Editing a nanobody against 4a-hydroxytetrahydrobiopterin dehydratase

The target was 4a-hydroxytetrahydrobiopterin dehydratase from Hydrogenothermaceae: MENKTALTREEVLKALEDLEGWQLEFKCITRRFYIEDWAKITAFLKEVANAIEKTNHHPDIIFHTATKTITISTTTHSHGGITQADIDLAKALNQSLEKILG

The starting nanobody, numbered sequentially along its chain: EVQLVESGGGLVKPGGSLRLSCAASGFTFSNYVMAWFRQAPGKEREFVSAILVNGFTEYADSVKGRFTISRDNAKNSLYLQMNSLRAEDTAVYYCAAQEAYSDSDDFDYWGQGTLVTVSS

Predicted structure:
Amino acid sequence: MENKTALTREEVLKALEDLEGWQLEFKCITRRFYIEDWAKITAFLKEVANAIEKTNHHPDIIFHTATKTITISTTTHSHGGITQADIDLAKALNQSLEKILG
Amino acid sequence: EVQLVESGGGLVKPGGSLRLSCAASGFTFSNYVMAWFRQAPGKEREFVSAILVNGFTEYADSVKGRFTISRDNAKNSLYLQMNSLRAEDTAVYYCAAQEAYSDSDDFDYWGQGTLVTVSS
């Protein structure tokens, strides 16, 4: 059973030490993904959708085409903060990005 | 000098609507997470809603679907559209600002508050 207990701020900051590009903003962790190549942008968006389906964890997503940036922010609303589920989603997205950029 | 000035509070009947505004000055508004908090008589101050630098929003469960937070960085202004108001929404509403990506949980700046009264 997945741990749904909200992490303390200290625990979140420690987890972020190993999560390139992710920052704590209020009660969310957020990363901006810049991807130059359009084919890789679409591949990454597919991986984001796959991660949501696999984890049943639903981040907020903004895609700005003019700047080729995808901004993803995640929190666990039912627990009023960041849980391990958010950390795991961020890790999965970083791994997907590394594979795509390759 | 940093200032956050709320306005738009008043007396409204249950089911009614109000729009709160917060005018900000003295800091780079676009670099701050902006939020609304409220404090009912005899209760502790509670979180209502926040809007992040990138435009993502957060809501307390008690206000989801009824309240909408928004910001206008060109006007250094924060808004709260409150619909379907209930008696339990009666409180002093405070505008607050926290520098984005701060290592602190605390909000740096607070307004003086605007009173919202929901009563028959």
């Amino acid at each position: 059973m997945e741990n749904k207990t909200a992490l303390t701020r200290e625990e979140v900051l420690k987890a972020l030490e190993d999560l390139e590009g992710w920052q704590l903003e209020f009660k969310c962790i957020t990363r901006r993904f810049y991807i130059e190549d359009w084919a890789k942008i679409t591949a990454f968006l597919k991986e984001v959708a796959n991660a949501i389906e696999k984890t049943n964890h639903h981040p907020d997503i903004i895609f700005h085409t003019a700047t080729k940036t995808i901004t993803i922010s995640t929190t666990t609303h039912s627990h009023g903060g960041i849980t391990q589920a958010d950390i795991d989603l961020a890790k999965a997205l970083n791994q997907s990005l590394e594979k795509i950029l390759g | 000098e940093v200032q956050l000035v709320e306005s738009g509070g008043g007396l409204v009947k249950p089911g009614g609507s109000l729009r709160l505004s917060c005018a900000a000055s003295g800091f780079t508004f676009s670099n701050y997470v902006m939020a609304w908090f409220r404090q009912a008589p005899g209760k502790e101050r509670e979180f209502v809603s926040a809007i992040l630098v990138n435009g993502f929003t957060e809501y307390a469960d008690s206000v989801k679907g009824r309240f909408t937070i928004s910001r206008d960085n060109a006007k250094n202004s924060l808004y709260l559209q409150m619909n379907s108001l209930r008696a339990e929404d009666t409180a002093v509403y405070y505008c607050a600002a926290q520098e984005a990506y701060s290592d602190s949980d605390d909000f740096d700046y607070w307004g003086q508050g605007t009173l919202v009264t929901v009563s028959s």

All structures and effects on binding described here came from computer prediction, and none was measured in a laboratory.

Carrying N54P in CDR2 and D103G in CDR3, the binder was predicted to interact with the target far more strongly than the starting design. Its N54 had only grazed target E25, T30, I62 and T71, whereas proline packed against T71. Binder G103 kept a backbone hydrogen bond to target R9, although binder S102 lost its bond to that arginine and D105 its salt bridge. Proline may have steadied CDR2, and glycine may have eased CDR3, but their effects were not separated. Both entered the baseline, the best design so far.

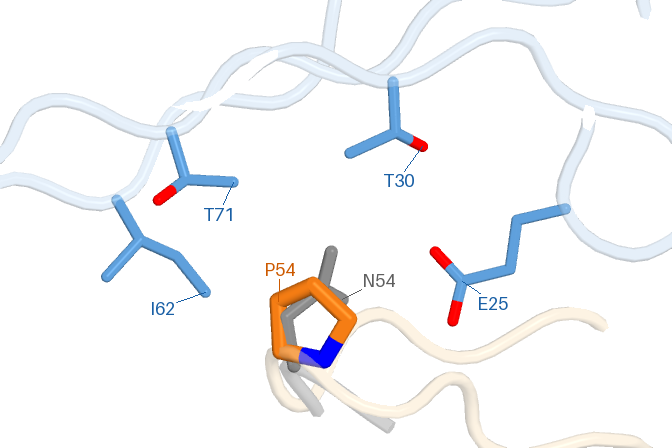
N54P beside target E25, T30, I62 and T71, with the old side chain gray, the new one orange and the target's residues blue. Here and below, any dashes link polar atoms that lie close in one sampled model; the text goes by what most predictions agree on, which may be fewer bonds.

The next edit was Y101N in CDR3, and its predicted effect was a tighter hold. Tyrosine had lain against target Q23 and E25, hydrogen bonding to the latter. Asparagine touched target L13 and Q23 and bonded to the backbone of target L24 through both its own backbone and its side chain. A short amide is well suited to pairing with exposed backbone, which probably explained the gain. N101 joined the baseline.

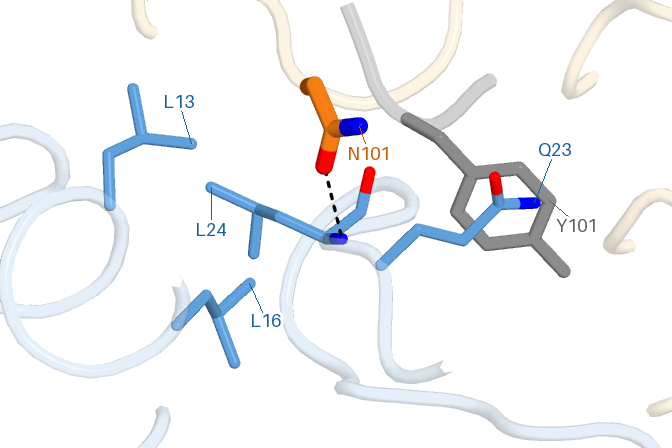
Y101N near target L13, L16, Q23 and L24, with the old binder laid onto the new pose.

Edited by P54Y and F56W in CDR2, the binder was expected to bind far less strongly than the baseline. Its Y54 reached target T30 and R32 as well as T71. Binder F56 had nestled against target D60, I61, I62, T71, I72 and S73, but tryptophan missed T71 and I72. The larger rings may have fitted these strands poorly, though neither could be blamed alone. The variant was dropped.

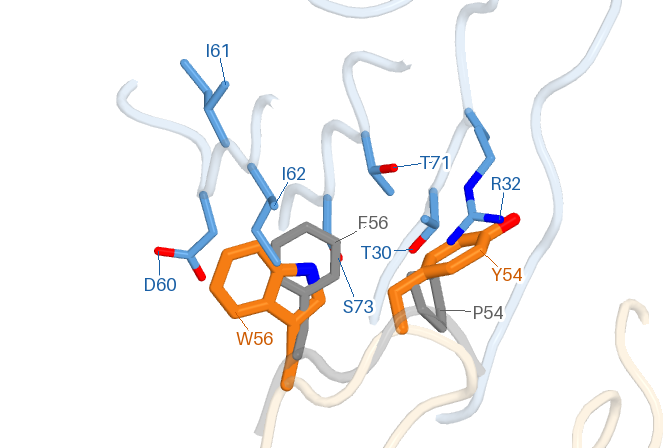
F56W and P54Y among target T30, R32, D60, I61, I62, T71 and S73.

The model estimated that P54T, E58Y and N101Y together greatly diminished binding. Binder T54 gained a hydrogen bond to target E25. In the same loop, Y58 still touched target F26 and H77 but lacked glutamate's hydrogen bond to H77, while binder Y101 gave up the bonds to the target L24 backbone. That last loss was a likely contributor, since asparagine had already outperformed tyrosine there. The baseline stayed.

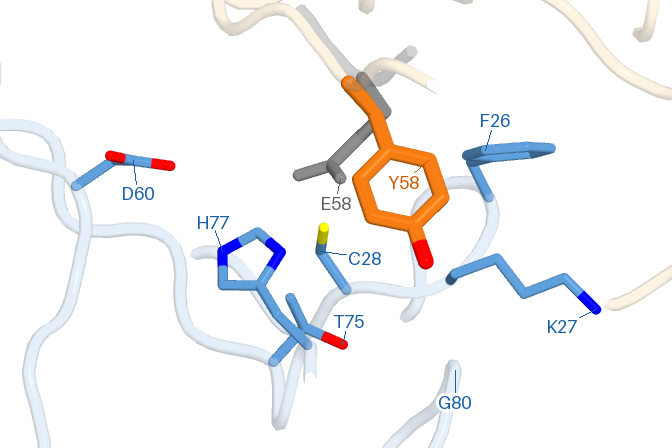
E58Y with target F26, K27, C28, D60, T75, H77 and G80.

With V33D in CDR1 and E58G, the binder formed a far weaker predicted interaction than the baseline, and neither edit was kept. The model could not place this variant reliably, so only the old contacts offered clues. Binder V33 had rested on target E25, where aspartate would bring like charges together. Glycine removed a side chain that had met target F26, C28 and H77.

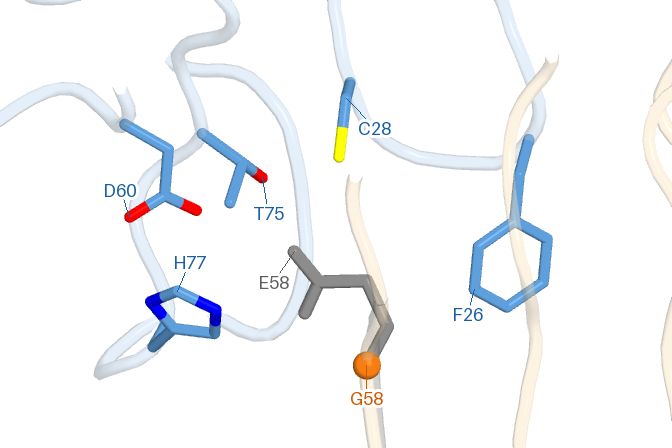
E58G near target F26, C28, D60, T75 and H77, with the variant laid onto the earlier design's pose.

For N101H alone, the computed effect was a much looser hold. Histidine touched and hydrogen bonded to target Q23, but asparagine's bonds to the target L24 backbone vanished. Binder Q98 also lost its bond to the backbone of target F26. In this setting, a bond to the Q23 side chain apparently could not replace anchoring to the target's main chain. N101 remained.

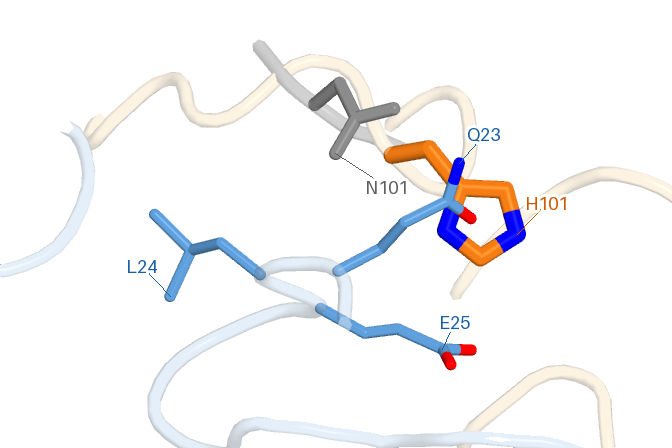
N101H beside target Q23, L24 and E25, with the old binder laid onto the new pose.

Given V53H, P54R and G103Q, the binder was predicted to bind much less strongly. Its H53 hydrogen bonded to target E25 through the side chain, where valine had used its backbone. Binder R54 came close to target R32, and repulsion between the arginines was a plausible cost. Binder Q103, like glycine, hardly reached target R9 and L13. All three edits were discarded.

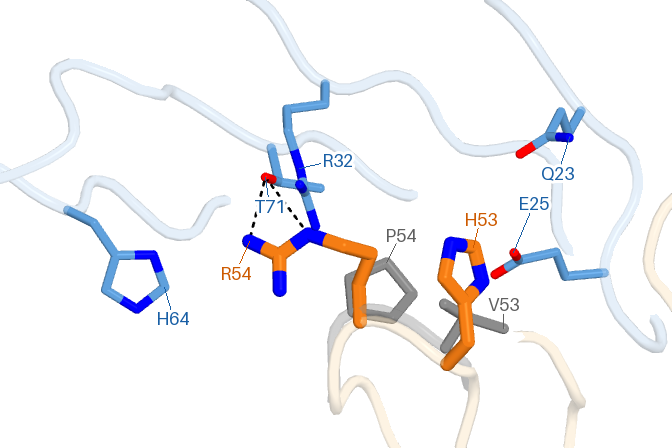
P54R and V53H with target Q23, E25, R32, H64 and T71.

By the model's estimate, L52Y in CDR2 with S102W in CDR3 sharply reduced binding. Tyrosine added target F26 to leucine's contacts with E25 and C28, but binder E58 came away from target F26 and C28, and binder F56 from target I72. Tryptophan merely kept serine's backbone bond to target R9. The added bulk may have displaced useful neighbors, and the baseline was unchanged.

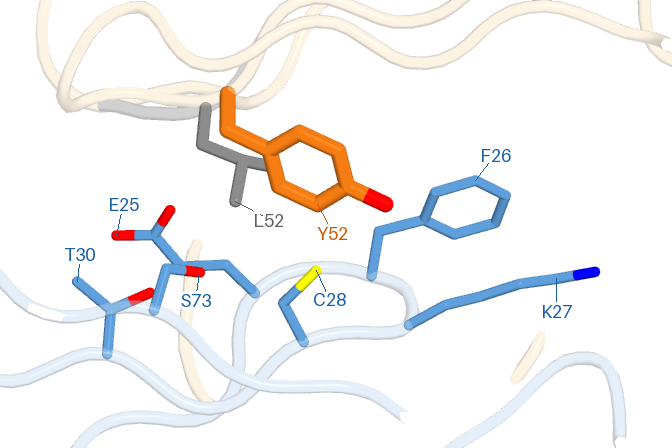
L52Y among target E25, F26, K27, C28, T30 and S73.

Carrying P54N and G103D, which restored the starting residues, the binder had a weaker modelled interaction than the baseline. Its N54 touched target T71 and hydrogen bonded to T30, while its D103 only brushed target R9 and L13, as glycine had. These contacts did not explain the decline, which may have reflected loop shape. P54 and G103 stayed.

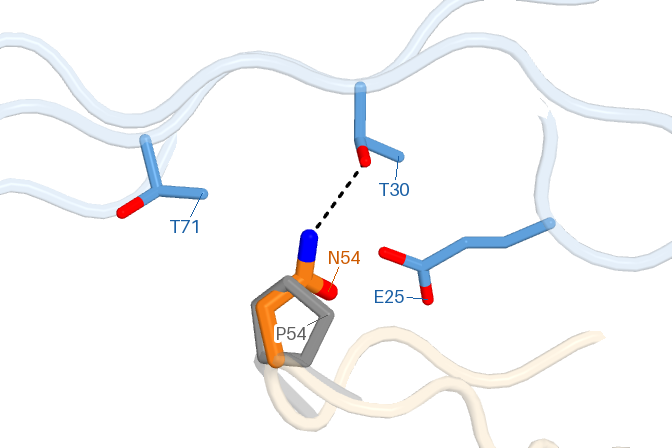
P54N beside target E25, T30 and T71.

The next variant combined F56Y, E58Q and Q98A, and its predicted hold was far looser. No dependable structure of the complex emerged. The edits added a hydroxyl to the ring lying on target I61 and I62, neutralized the partner of target H77, and removed the CDR3 side chain that had bonded to the target F26 backbone. Any of these might have mattered, and none was retained.

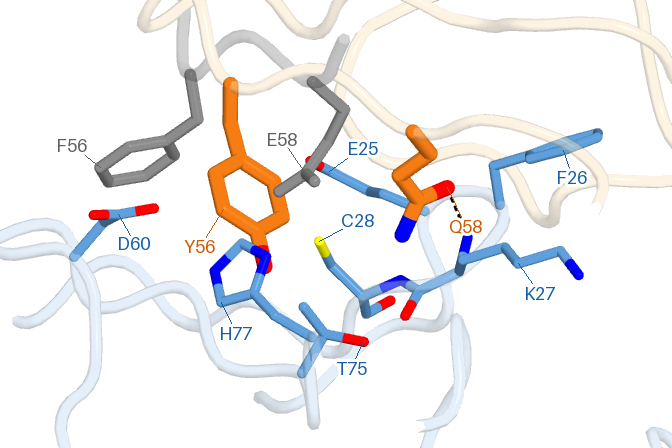
F56Y and E58Q with target E25, F26, K27, C28, D60, T75 and H77.

Edited by E58H alone, the binder was expected to bind about as strongly as the baseline. Histidine kept contact with target F26 but gave up C28 and the hydrogen bond to H77. It also removed a negative charge from beside target D60, so losses and relief may have balanced. The H77 bond thus appeared dispensable, although the baseline kept E58.

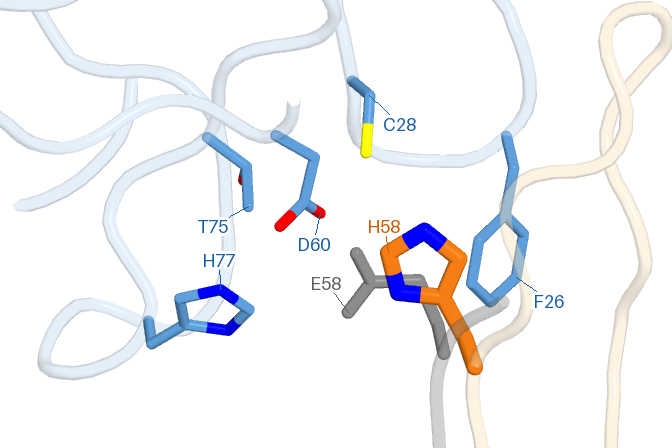
E58H near target F26, C28, D60, T75 and H77.

The model estimated that V33T with N101Y diminished binding. Binder V33 had leaned on target E25, whereas threonine hydrogen bonded to it and touched target F26. Binder Y101 lay against target Q23, L24 and E25 and also bonded to E25, but asparagine's bonds to the L24 backbone were gone, as was the bond from binder Q98 to the target F26 backbone. New bonds to the glutamate apparently fell short of replacing those to the target's main chain, though the two edits were not separated. Neither was kept.

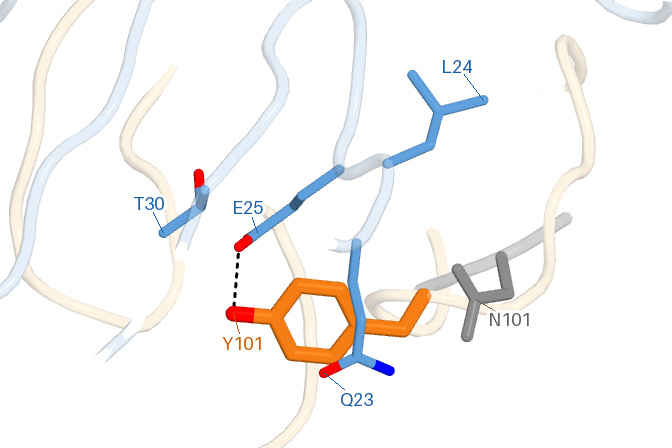
N101Y beside target Q23, L24, E25 and T30, with the old binder laid onto the new pose.

With E58H, A100R and N101H, the binder formed a stronger predicted interaction than the baseline. In CDR3, binder A100 had touched target Q23, whereas arginine lay against target E25 and formed a salt bridge with it. Binder H101 now bonded to the target L24 backbone, and binder H58 rested on target F26. Alone, E58H had been neutral and N101H very harmful, which suggested that arginine helped both by pairing charges and by changing how H101 sat. A100R was not tested alone, however. All three edits entered the baseline.

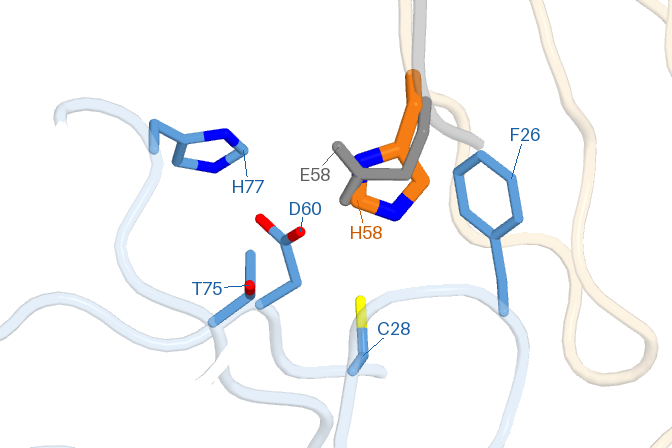
E58H with target F26, C28, D60, T75 and H77.

For G55L in CDR2, the computed effect was a far looser hold than that of this new baseline. Binder G55 had scarcely touched target I62, and the leucine variant could not be positioned with confidence. Glycine permits backbone angles that other residues resist, so it may have shaped the turn between binder P54 and F56. The glycine stayed.

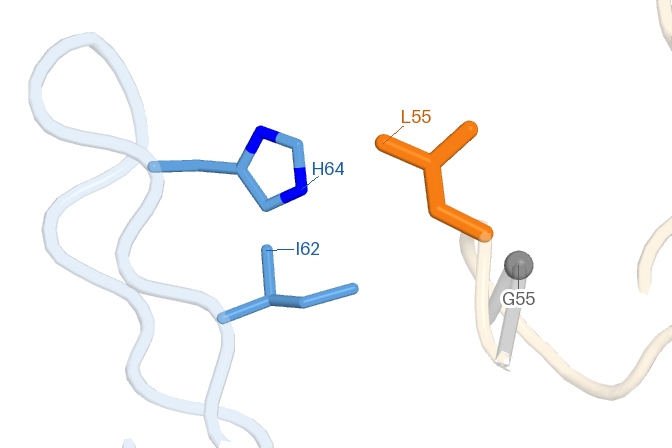
G55L beside target I62 and H64.

Given R100A, H101Y and G103D, all returns to starting residues, the binder was predicted to bind much less strongly. Alanine lost the salt bridge to target E25. Tyrosine bonded to the target L24 backbone through its own backbone, where histidine had used its side chain. Binder D103, S104 and D105 all gained polar contacts with target R9, but these apparently could not make up for the losses. The variant was set aside.

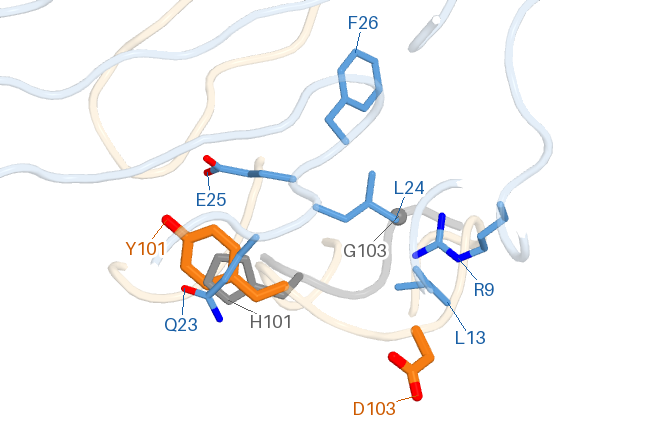
H101Y and G103D among target R9, L13, Q23, L24, E25 and F26.

By the model's estimate, G55L, F56Y and D105S together greatly diminished binding, and the binder's placement on the target was uncertain. G55L had been very damaging alone and could have accounted for this. The variant therefore said little about a hydroxyl on binder F56, or about removing the baseline's salt bridge between binder D105 and target K27. No edit was carried forward.

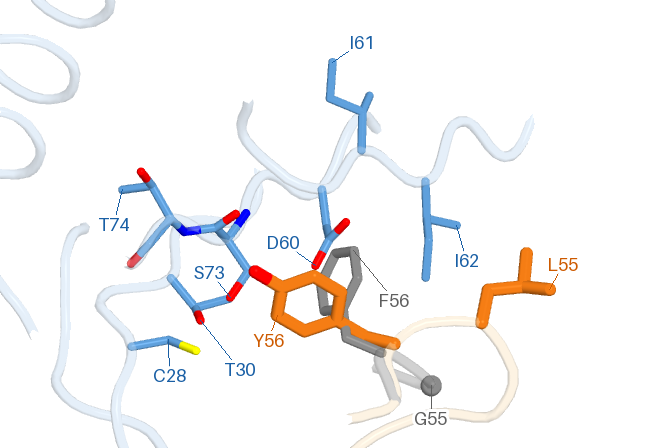
F56Y and G55L near target C28, T30, D60, I61, I62 and S73, with the variant laid onto the earlier design's pose.

Carrying P54T and R100G, the binder had a much weaker modelled interaction than the baseline. Threonine hydrogen bonded to target E25 through both backbone and side chain, but glycine lost arginine's salt bridge to that glutamate, and binder V33 also drew away from it. Neutral hydrogen bonds seemed a poor exchange for the charge pair, although losing proline's rigidity may have contributed. The baseline held.

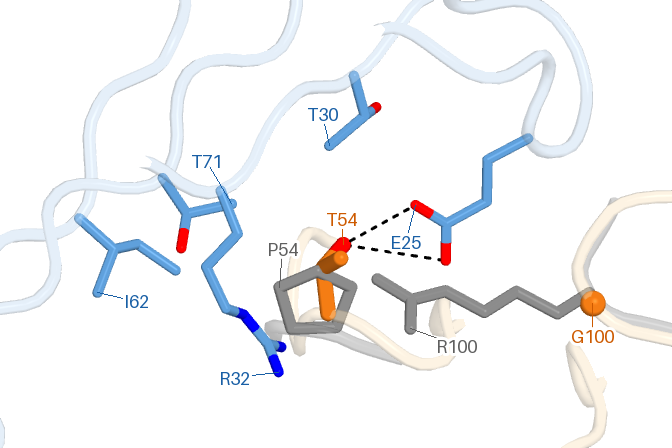
P54T and R100G with target E25, T30, R32, I62 and T71.

The next variant combined F56W, H101S and D105E, and the predicted effect was a far looser hold. Tryptophan met the same target residues as phenylalanine. Serine only skimmed target Q23 and made no bond to L24, while glutamate, despite keeping aspartate's charge, lost the salt bridge to target K27 and found no lasting partner. The lost CDR3 contacts offered the most visible explanation, and the edits were dropped.

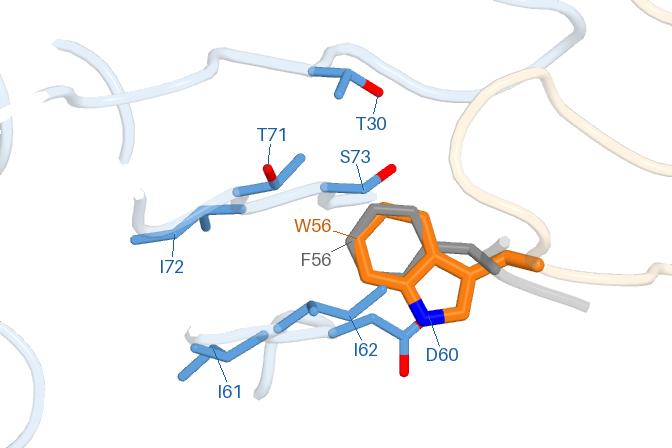
F56W among target T30, D60, I61, I62, T71, I72 and S73.

The best design overall carried N54P, E58H, A100R, Y101H and D103G relative to the start. It was predicted to bind far more strongly than the starting nanobody, with a confidently modelled interface.

Its sequence was: EVQLVESGGGLVKPGGSLRLSCAASGFTFSNYVMAWFRQAPGKEREFVSAILVPGFTHYADSVKGRFTISRDNAKNSLYLQMNSLRAEDTAVYYCAAQERHSGSDDFDYWGQGTLVTVSS

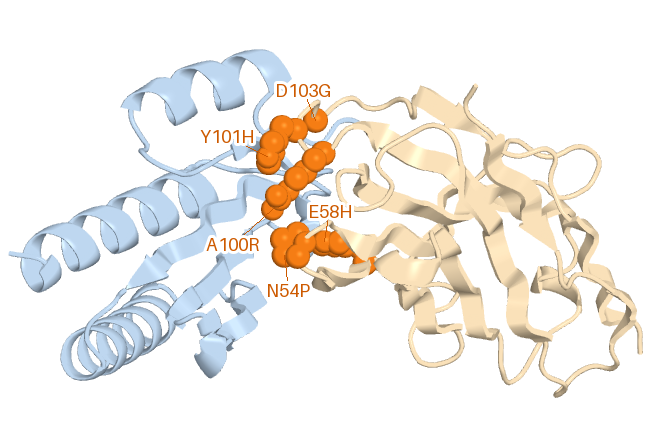
The whole final complex, with the target pale blue, the binder pale orange and the side chains that differ from the start as orange spheres.

The predictions favored a binder built around the target's stretch from Q23 to K27. Binder V33, F47, A50, L52, H58 and F107 surrounded target F26 with nonpolar or aromatic side chains. Target E25 was met by the backbone of binder V53 and by a positive side chain at 100. Binder position 101 did best when its side chain bonded to the target L24 backbone, as asparagine did, and as histidine did only alongside H58 and R100. Binder D105 paired with target K27, while extra bonds to target R9, beyond that from the backbone of binder S102, seemed to count for less.

In the binder's CDR2, the predictions favored proline at 54 (together with glycine at 103 in CDR3), glycine at 55, and phenylalanine at 56 against the target strands bearing I62 and S73. They disfavored leucine at 55. With less certainty, because the edits came in groups, they also argued against larger side chains at binder positions 52, 54 and 56, like charges beside target E25 or R32, and removing the arginine at 100.